Student: The target is the PX domain of sorting nexin-4 from Komagataella pastoris.

Target sequence: VYIRSKVSQPLKESDGQNFYISYLIETETNEPGLAKTKLKVRRRFSDSNFLYNCLANDFPTSIIPPLPNKQRLEYIKGDRFGEYFTTKRSIALNNFLNRISKHPLLKQAKIYHIFLEDSVNW

Starting nanobody: QVQLQESGGGLVQAGGSLRLSCAASERTDSIYLMGWFRQGPGKEREFAAAIYEIGGPTYYADSVKGRFTISRDNDKNTVYLQMNSLKPDDTAVYYCAASTRISPSRATRPDFYDYWGQGTQVTVSS

Co-folded model of the target and the binder:
């Protein structure tokens, strides 16, 4: 049983008022809780912060893989949509997701599966 | 369809407390976010508090932070709003609302919520 995710293709998007970066997340899996073996969604980095918080709350005795937050990025100046910033975040998100996939309890979390597969309700 | 039923409203003196309850129908397995909005006399409806069902991030309006606590019963399809240190300005009809979507940035927006209860009156006398 495996889950393998790849984070790529940062894309500048707008919600009508603000700009943000979304990332393509492609996942291959044979995990029984997921509906398909190949999954494709776009997520913001803040969605991963949300996932982290949900895992921490639902699994209080587990060590949740680290995810750099806004406070850890205090030295990034200028274009937050530039290649340096988006590459750094892509790598961090990729490491985060693949560490979750190797954790015996966290890999089964409902919110993690929704994060990887749901393009309709997320 | 999801049906929401509020209870627990009533009359209370300033400084007092009330606990509101919102029960959702048995079709809550698709609901990710539940919250409370309120509408005072002559005012527009405003956000009060919300909680995500999975993982539990909570959100509060600045006007109620520290006084109101939203919580949820893990074994039931029910959310609660504990309202302490009530003020006359808290007088309002309180509406329970639910969303079938996840968006961390939109939890305080009324247009993000798909289902609404009929409301329960809270009156705070001085």
């Amino acid at each position: 049983v495996y889950i393998r995710s790849k984070v790529s293709q940062p894309l500048k998007e707008s919600d009508g008022q603000n700009f943000y970066i979304s990332y393509l997340i492609e996942t291959e899996t044979n995990e029984p809780g997921l509906a398909k073996t190949k999954l494709k969604v776009r997520r913001r980095f803040s969605d991963s912060n949300f996932l982290y918080n949900c895992l921490a709350n639902d699994f209080p005795t587990s060590i949740i893989p680290p995810l750099p937050n806004k406070q850890r990025l205090e030295y990034i100046k200028g274009d937050r949509f530039g290649e340096y910033f988006t590459t750094k975040r892509s790598i961090a998100l990729n490491n985060f997701l693949n560490r979750i996939s190797k954790h015996p309890l966290l890999k089964q979390a409902k919110i993690y599966h929704i994060f990887l597969e749901d393009s309709v309700n997320w | 369809q999801v049906q929401l039923q509020e209870s627990g409203g009533g009359l209370v003196q300033a400084g007092g407390s009330l606990r509101l309850s919102c029960a959702a129908s048995e079709r809550t397995d698709s609901i990710y976010l539940m919250g409370w909005f309120r509408q005072g006399p002559g005012k527009e409806r405003e956000f009060a508090a919300a909680i995500y069902e999975i993982g539990g991030p909570t959100y509060y309006a600045d006007s109620v932070k520290g006084r109101f606590t939203i919580s949820r019963d893990n074994d039931k399809n029910t959310v609660y709003l504990q309202m302490n240190s009530l003020k006359p300005d808290d007088t309002a009809v309180y509406y329970c609302a639910a969303s079938t979507r996840i968006s961390p940035s939109r939890a305080t927006r009324p247009d993000f919520y798909d289902y609404w209860g009929q409301g329960t009156q809270v009156t705070v006398s001085s």

Tutor: Every structure and binding outcome here is a computed prediction, with nothing measured.

Student: What happens when the binder takes proline 57 to isoleucine and proline 110 to leucine?

Tutor: The modelled interface improves, and this variant becomes the parent for further mutations. In CDR2, Pro57 rests against the target's Phe50 and Cys54; Ile57 keeps both and also reaches Asn53. Its branched hydrophobic side chain may cover that helix better. Position 110 in CDR3 makes no lasting contact either way, but could still contribute.

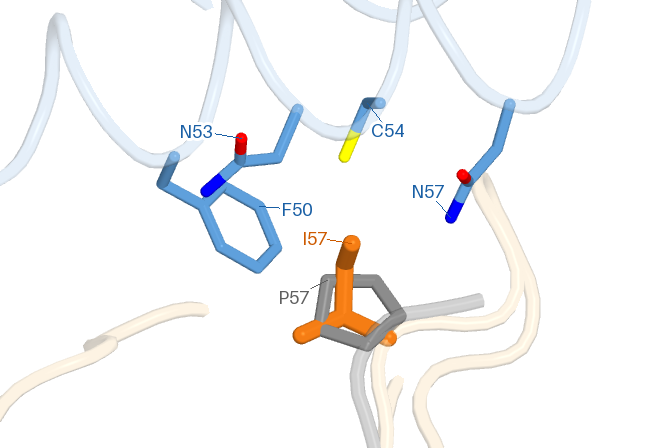
Proline 57 to isoleucine, with the old side chain gray, the new one orange, and target Phe50, Asn53, Cys54 and Asn57 blue. Throughout, dashed lines are the polar contacts of just the one model drawn; only those that persist from model to model count as bonds in the text.

Student: What about tyrosine 32 to aspartate with tyrosine 52 to tryptophan?

Tutor: The modelled interface deteriorates, so the parent stays. In CDR1, Tyr32 lies against the target's Ile114, a contact the short, charged aspartate loses. In CDR2, Trp52 meets target Phe50 as tyrosine does, and binder Pro104 gains contact with target Trp122. Either the lost packing or tryptophan's bulk could be responsible.

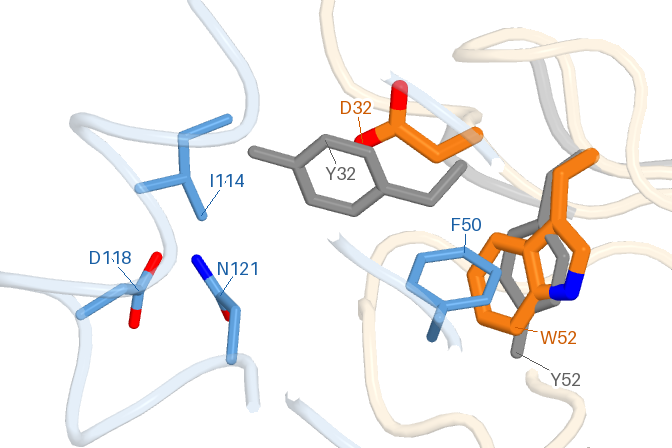
Tyrosine 32 to aspartate and tyrosine 52 to tryptophan, with target Phe50, Ile114, Asp118 and Asn121.

Student: And threonine 100 to valine with phenylalanine 112 to methionine?

Tutor: This pair improves the modelled interface and is carried forward. Both sit in CDR3, where position 100 only grazes target Asn121 and position 112 has no stable contact, before or after. However, binder Ser103 gains a hydrogen bond to the backbone of target Trp122, and binder Pro104 settles against that tryptophan, suggesting an indirect effect on loop shape.

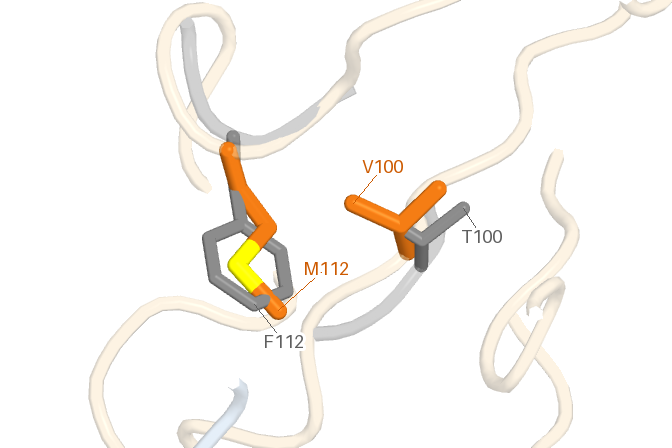
Threonine 100 to valine and phenylalanine 112 to methionine, with no target residue near enough to draw.

Student: How do threonine 58 to serine and isoleucine 102 to alanine fare?

Tutor: The modelled interface deteriorates sharply, and neither is kept. Ile102 in CDR3 touches the target's Phe50 and Trp122. Alanine retains Trp122 and a backbone hydrogen bond with target Asn121, but loses Phe50, probably leaving a hydrophobic gap. Position 58 in CDR2 has no persistent contact in either form, though its effect is not separated.

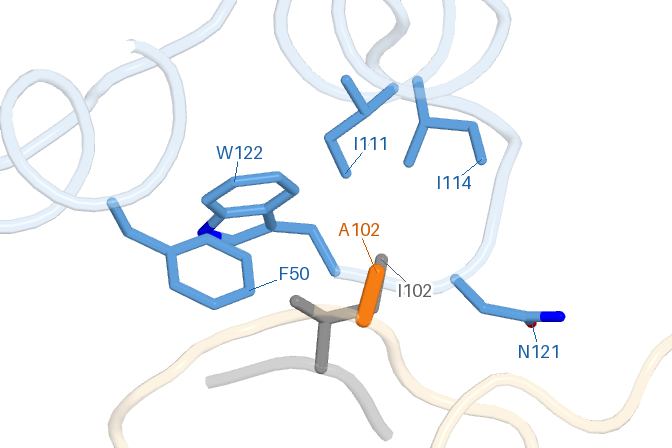
Isoleucine 102 to alanine, among target Phe50, Ile111, Ile114, Asn121 and Trp122.

Student: What follows from proline 104 to glutamine and arginine 109 to isoleucine?

Tutor: A large deterioration in the modelled interface, so the parent stands. In its CDR3, Pro104 lies against target Phe50 and Trp122, while Arg109 forms a salt bridge with target Asp15 and hydrogen-bonds to its backbone. The variant cannot be placed reliably, so its contacts are unknown. Removing either the ring or the charge might matter.

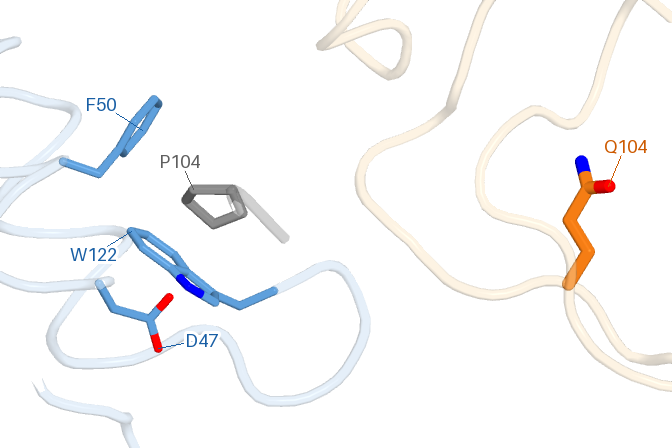
Proline 104 to glutamine, overlaid on the parent's pose beside target Asp47, Phe50 and Trp122.

Student: What about tyrosine 32 to phenylalanine with proline 104 to lysine?

Tutor: The modelled interface deteriorates greatly, and both are dropped. Phe32 keeps target Ile114 and adds Asn121. Lys104, however, loses target Phe50 and only brushes Asp47 and Trp122. The binder also loses a Ser103 hydrogen bond and the Arg109 salt bridge. A flexible, charged chain probably suits this aromatic patch less than proline's compact ring.

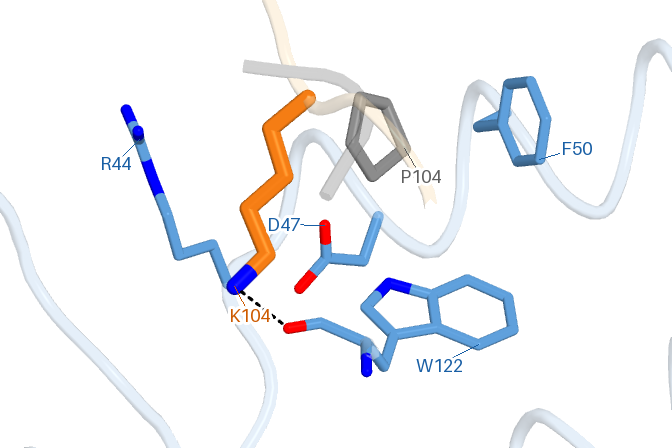
Proline 104 to lysine, near target Arg44, Asp47, Phe50 and Trp122.

Student: And glycine 55 to asparagine with isoleucine 102 to valine?

Tutor: The modelled interface deteriorates severely, leaving the parent in place. Its Gly55, in CDR2, uses its backbone to hydrogen-bond to target Asn57 and Asp58. A side chain might disturb that approach, while valine shortens the group spanning target Phe50 and Trp122. With no trustworthy placement for the variant, both ideas remain conjecture.

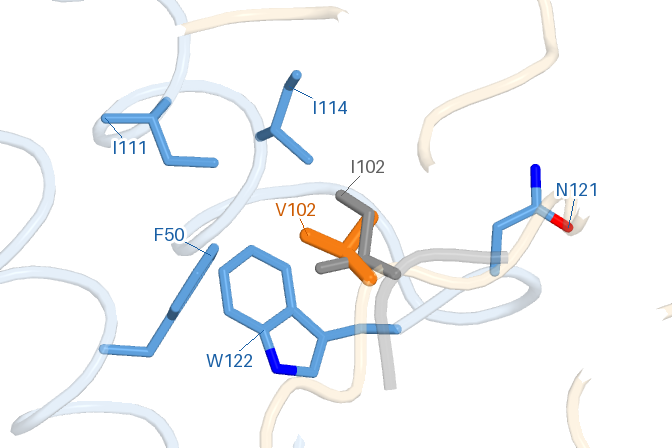
Isoleucine 102 to valine, with target Phe50, Ile111, Ile114, Asn121 and Trp122.

Student: What do isoleucine 31 to threonine and tyrosine 52 to phenylalanine do?

Tutor: They make the modelled interface deteriorate and are set aside. Position 31 in CDR1 has no lasting contact either way, Phe52 still meets target Phe50 without the hydroxyl, and binder Ile102 even gains target Ile111. The contacts do not explain this result.

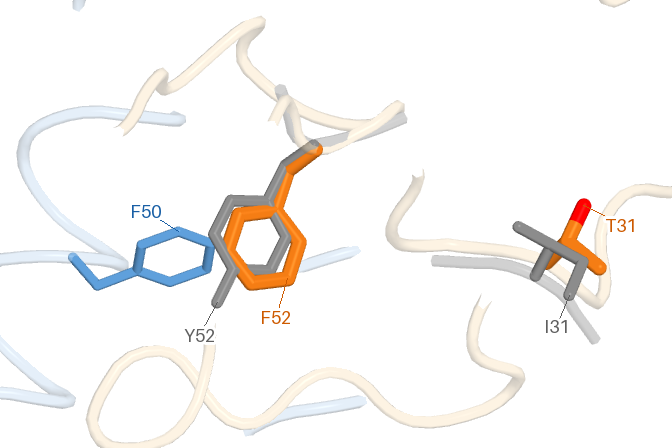
Tyrosine 52 to phenylalanine and isoleucine 31 to threonine, with target Phe50.

Student: How about aspartate 29 to serine with tyrosine 32 to arginine?

Tutor: Here the modelled interface improves, giving a new parent. The contacts offer no clear reason: position 32 trades packing against target Ile114 for a place near target Lys110, where two positive charges should repel. Position 29, also in CDR1, has no stable contact before or after. Either mutation could carry the gain.

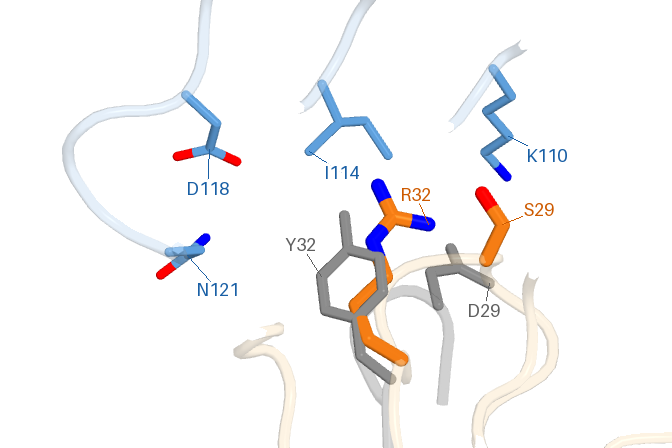
Tyrosine 32 to arginine and aspartate 29 to serine, with target Lys110, Ile114, Asp118 and Asn121.

Student: What happens with isoleucine 57 to tryptophan and valine 100 to tyrosine?

Tutor: The modelled interface deteriorates, so neither stays. Tyr100 makes fuller contact with target Asn121, and binder Ile54 gains target Ile114. But Trp57 loses target Cys54, and binder Gly55 loses its hydrogen bond to target Asp58. The large ring may shift CDR2 along the helix.

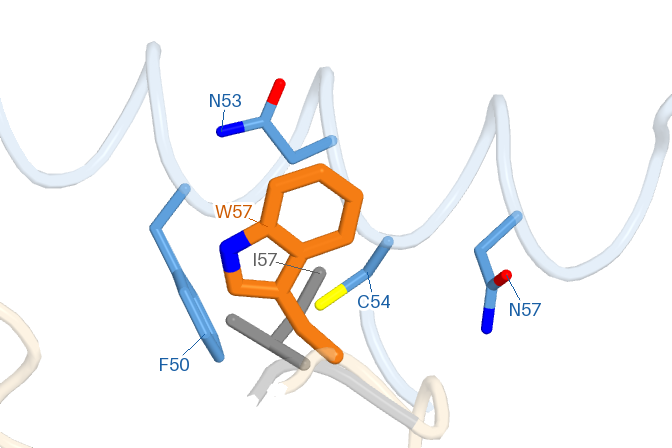
Isoleucine 57 to tryptophan, beside target Phe50, Asn53, Cys54 and Asn57.

Student: And arginine 32 to phenylalanine with tyrosine 52 to phenylalanine?

Tutor: This variant's modelled interface deteriorates, and the parent is retained. Phe32 restores packing with target Ile114 and removes the charge near Lys110, while Phe52 keeps target Phe50. That looks favorable, so the contacts leave the decline unexplained. Both variants carrying Phe52 lose ground, hinting that the hydroxyl matters.

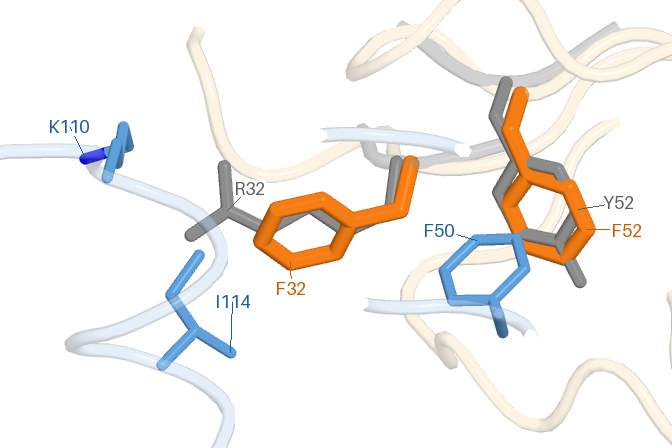
Arginine 32 to phenylalanine and tyrosine 52 to phenylalanine, with target Phe50, Lys110 and Ile114.

Student: What about arginine 101 to histidine and serine 103 to proline?

Tutor: The modelled interface deteriorates steeply, and both are discarded. In the parent's CDR3, Arg101 leans on target Asn121, and Ser103 hydrogen-bonds to the backbone of target Trp122. Proline has neither a backbone amide hydrogen nor a hydroxyl, so it could disrupt that pairing, but the variant's position is too uncertain to tell.

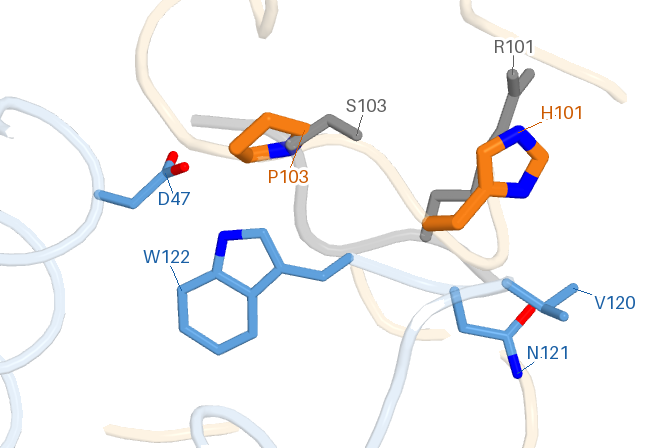
Arginine 101 to histidine and serine 103 to proline, with target Asp47, Val120, Asn121 and Trp122.

Student: How do valine 100 to serine and proline 104 to asparagine compare?

Tutor: Against the parent, which stays, the modelled interface deteriorates. Ser100 still skims target Asn121. Asn104 keeps target Phe50 and hydrogen-bonds to Ser46, but loses Trp122, to which binder Ser103 also loses a hydrogen bond. Binder Arg32 gains target Ile114 and a salt bridge with Asp118. These additions apparently cannot replace the hold on Trp122.

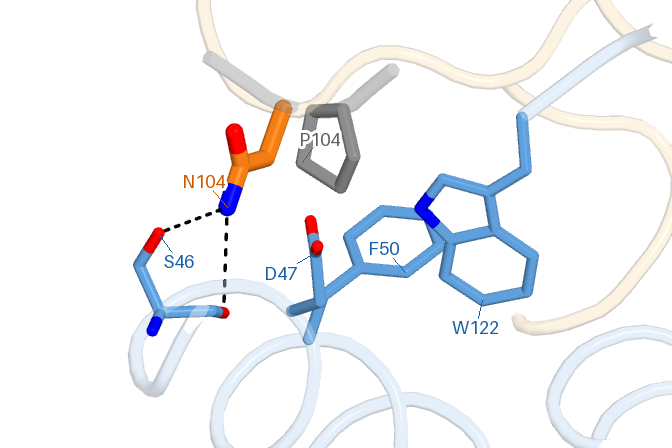
Proline 104 to asparagine, near target Ser46, Asp47, Phe50 and Trp122.

Student: And isoleucine 57 to methionine with isoleucine 102 to serine?

Tutor: The modelled interface deteriorates, and neither is adopted. Met57 loses target Cys54. Ser102 keeps target Trp122 and the backbone bond with Asn121 but, like alanine, loses Phe50. Binder Ser103 also gives up a hydrogen bond. Despite some new packing elsewhere, the isoleucines seem to fill these spaces better.

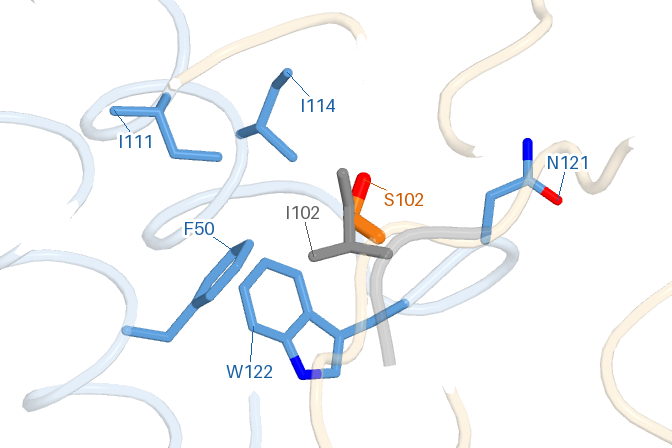
Isoleucine 102 to serine, among target Phe50, Ile111, Ile114, Asn121 and Trp122.

Student: What comes of serine 103 to glutamate and proline 104 to valine?

Tutor: A severe deterioration of the modelled interface, so the parent remains. Glu103 loses serine's hydrogen bonds to target Trp122 and scarcely reaches it. Val104 keeps target Phe50 but also lets go of Trp122. A larger, charged side chain and the loss of proline's rigidity may each unsettle the loop.

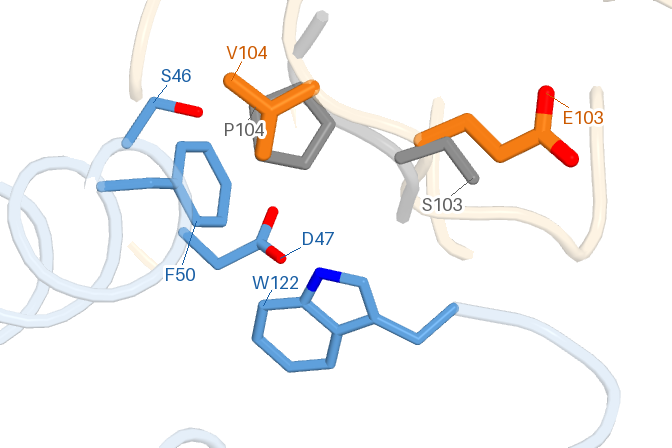
Proline 104 to valine and serine 103 to glutamate, with target Ser46, Asp47, Phe50 and Trp122.

Student: What about isoleucine 31 to threonine with arginine 32 to tyrosine?

Tutor: With these the modelled interface deteriorates, and they are not kept. Tyr32 regains target Ile114 and removes the charge near Lys110, while position 31 still has no stable contact, so the contacts supply no explanation. Arginine may be preferable, but Thr31 also appears in an earlier declining variant.

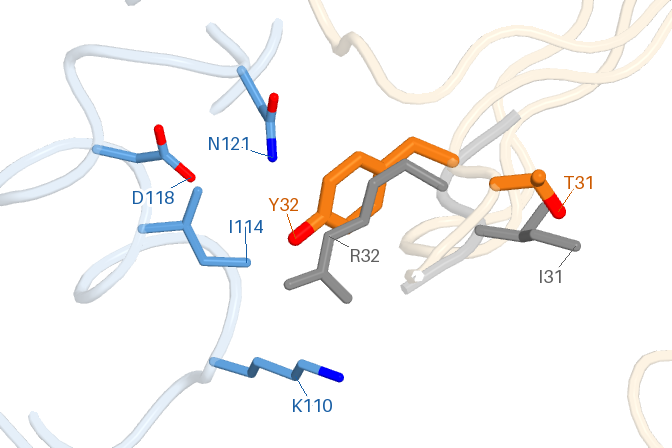
Arginine 32 to tyrosine and isoleucine 31 to threonine, with target Lys110, Ile114, Asp118 and Asn121.

Student: Which design is best overall?

Tutor: The current parent, whose modelled interface is confidently predicted and greatly improved over the start. It carries Ser29, Arg32, Ile57, Val100, Leu110 and Met112.

Final sequence: QVQLQESGGGLVQAGGSLRLSCAASERTSSIRLMGWFRQGPGKEREFAAAIYEIGGITYYADSVKGRFTISRDNDKNTVYLQMNSLKPDDTAVYYCAASVRISPSRATRLDMYDYWGQGTQVTVSS

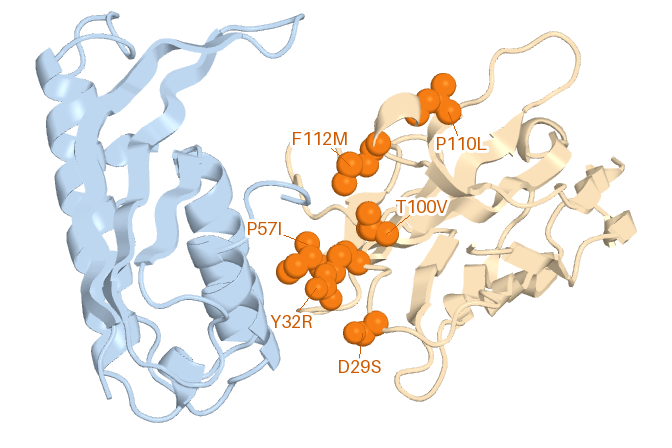
The final complex, with the target pale blue, the binder pale orange, and side chains that differ from the start as orange spheres.

Student: What does this target want from a binder?

Tutor: The predictions favor snug packing around the target's Phe50 and Trp122, supported by backbone hydrogen bonds. Since mutations come in pairs, each individual preference is an inference.

In the binder's CDR3, they favor hydrophobic Ile102 and compact Pro104, each touching both aromatic residues, with small, polar Ser103 bonding to the target's backbone between them. In CDR2, they favor tyrosine at 52, glycine at 55, and a branched hydrophobic residue at 57 that reaches target Cys54. The final model also pairs binder Glu53 with target Lys110, binder Ile54 with target Lys110 and Ile111, and binder Ser105 with target Arg44, though no variant changes those positions. Arg32 seems favored for reasons the contacts do not reveal.

The predictions argue against shrinking Ile102, replacing Pro104, putting proline or glutamate at 103, or placing tryptophan at 52 or 57, even when new contacts appear elsewhere.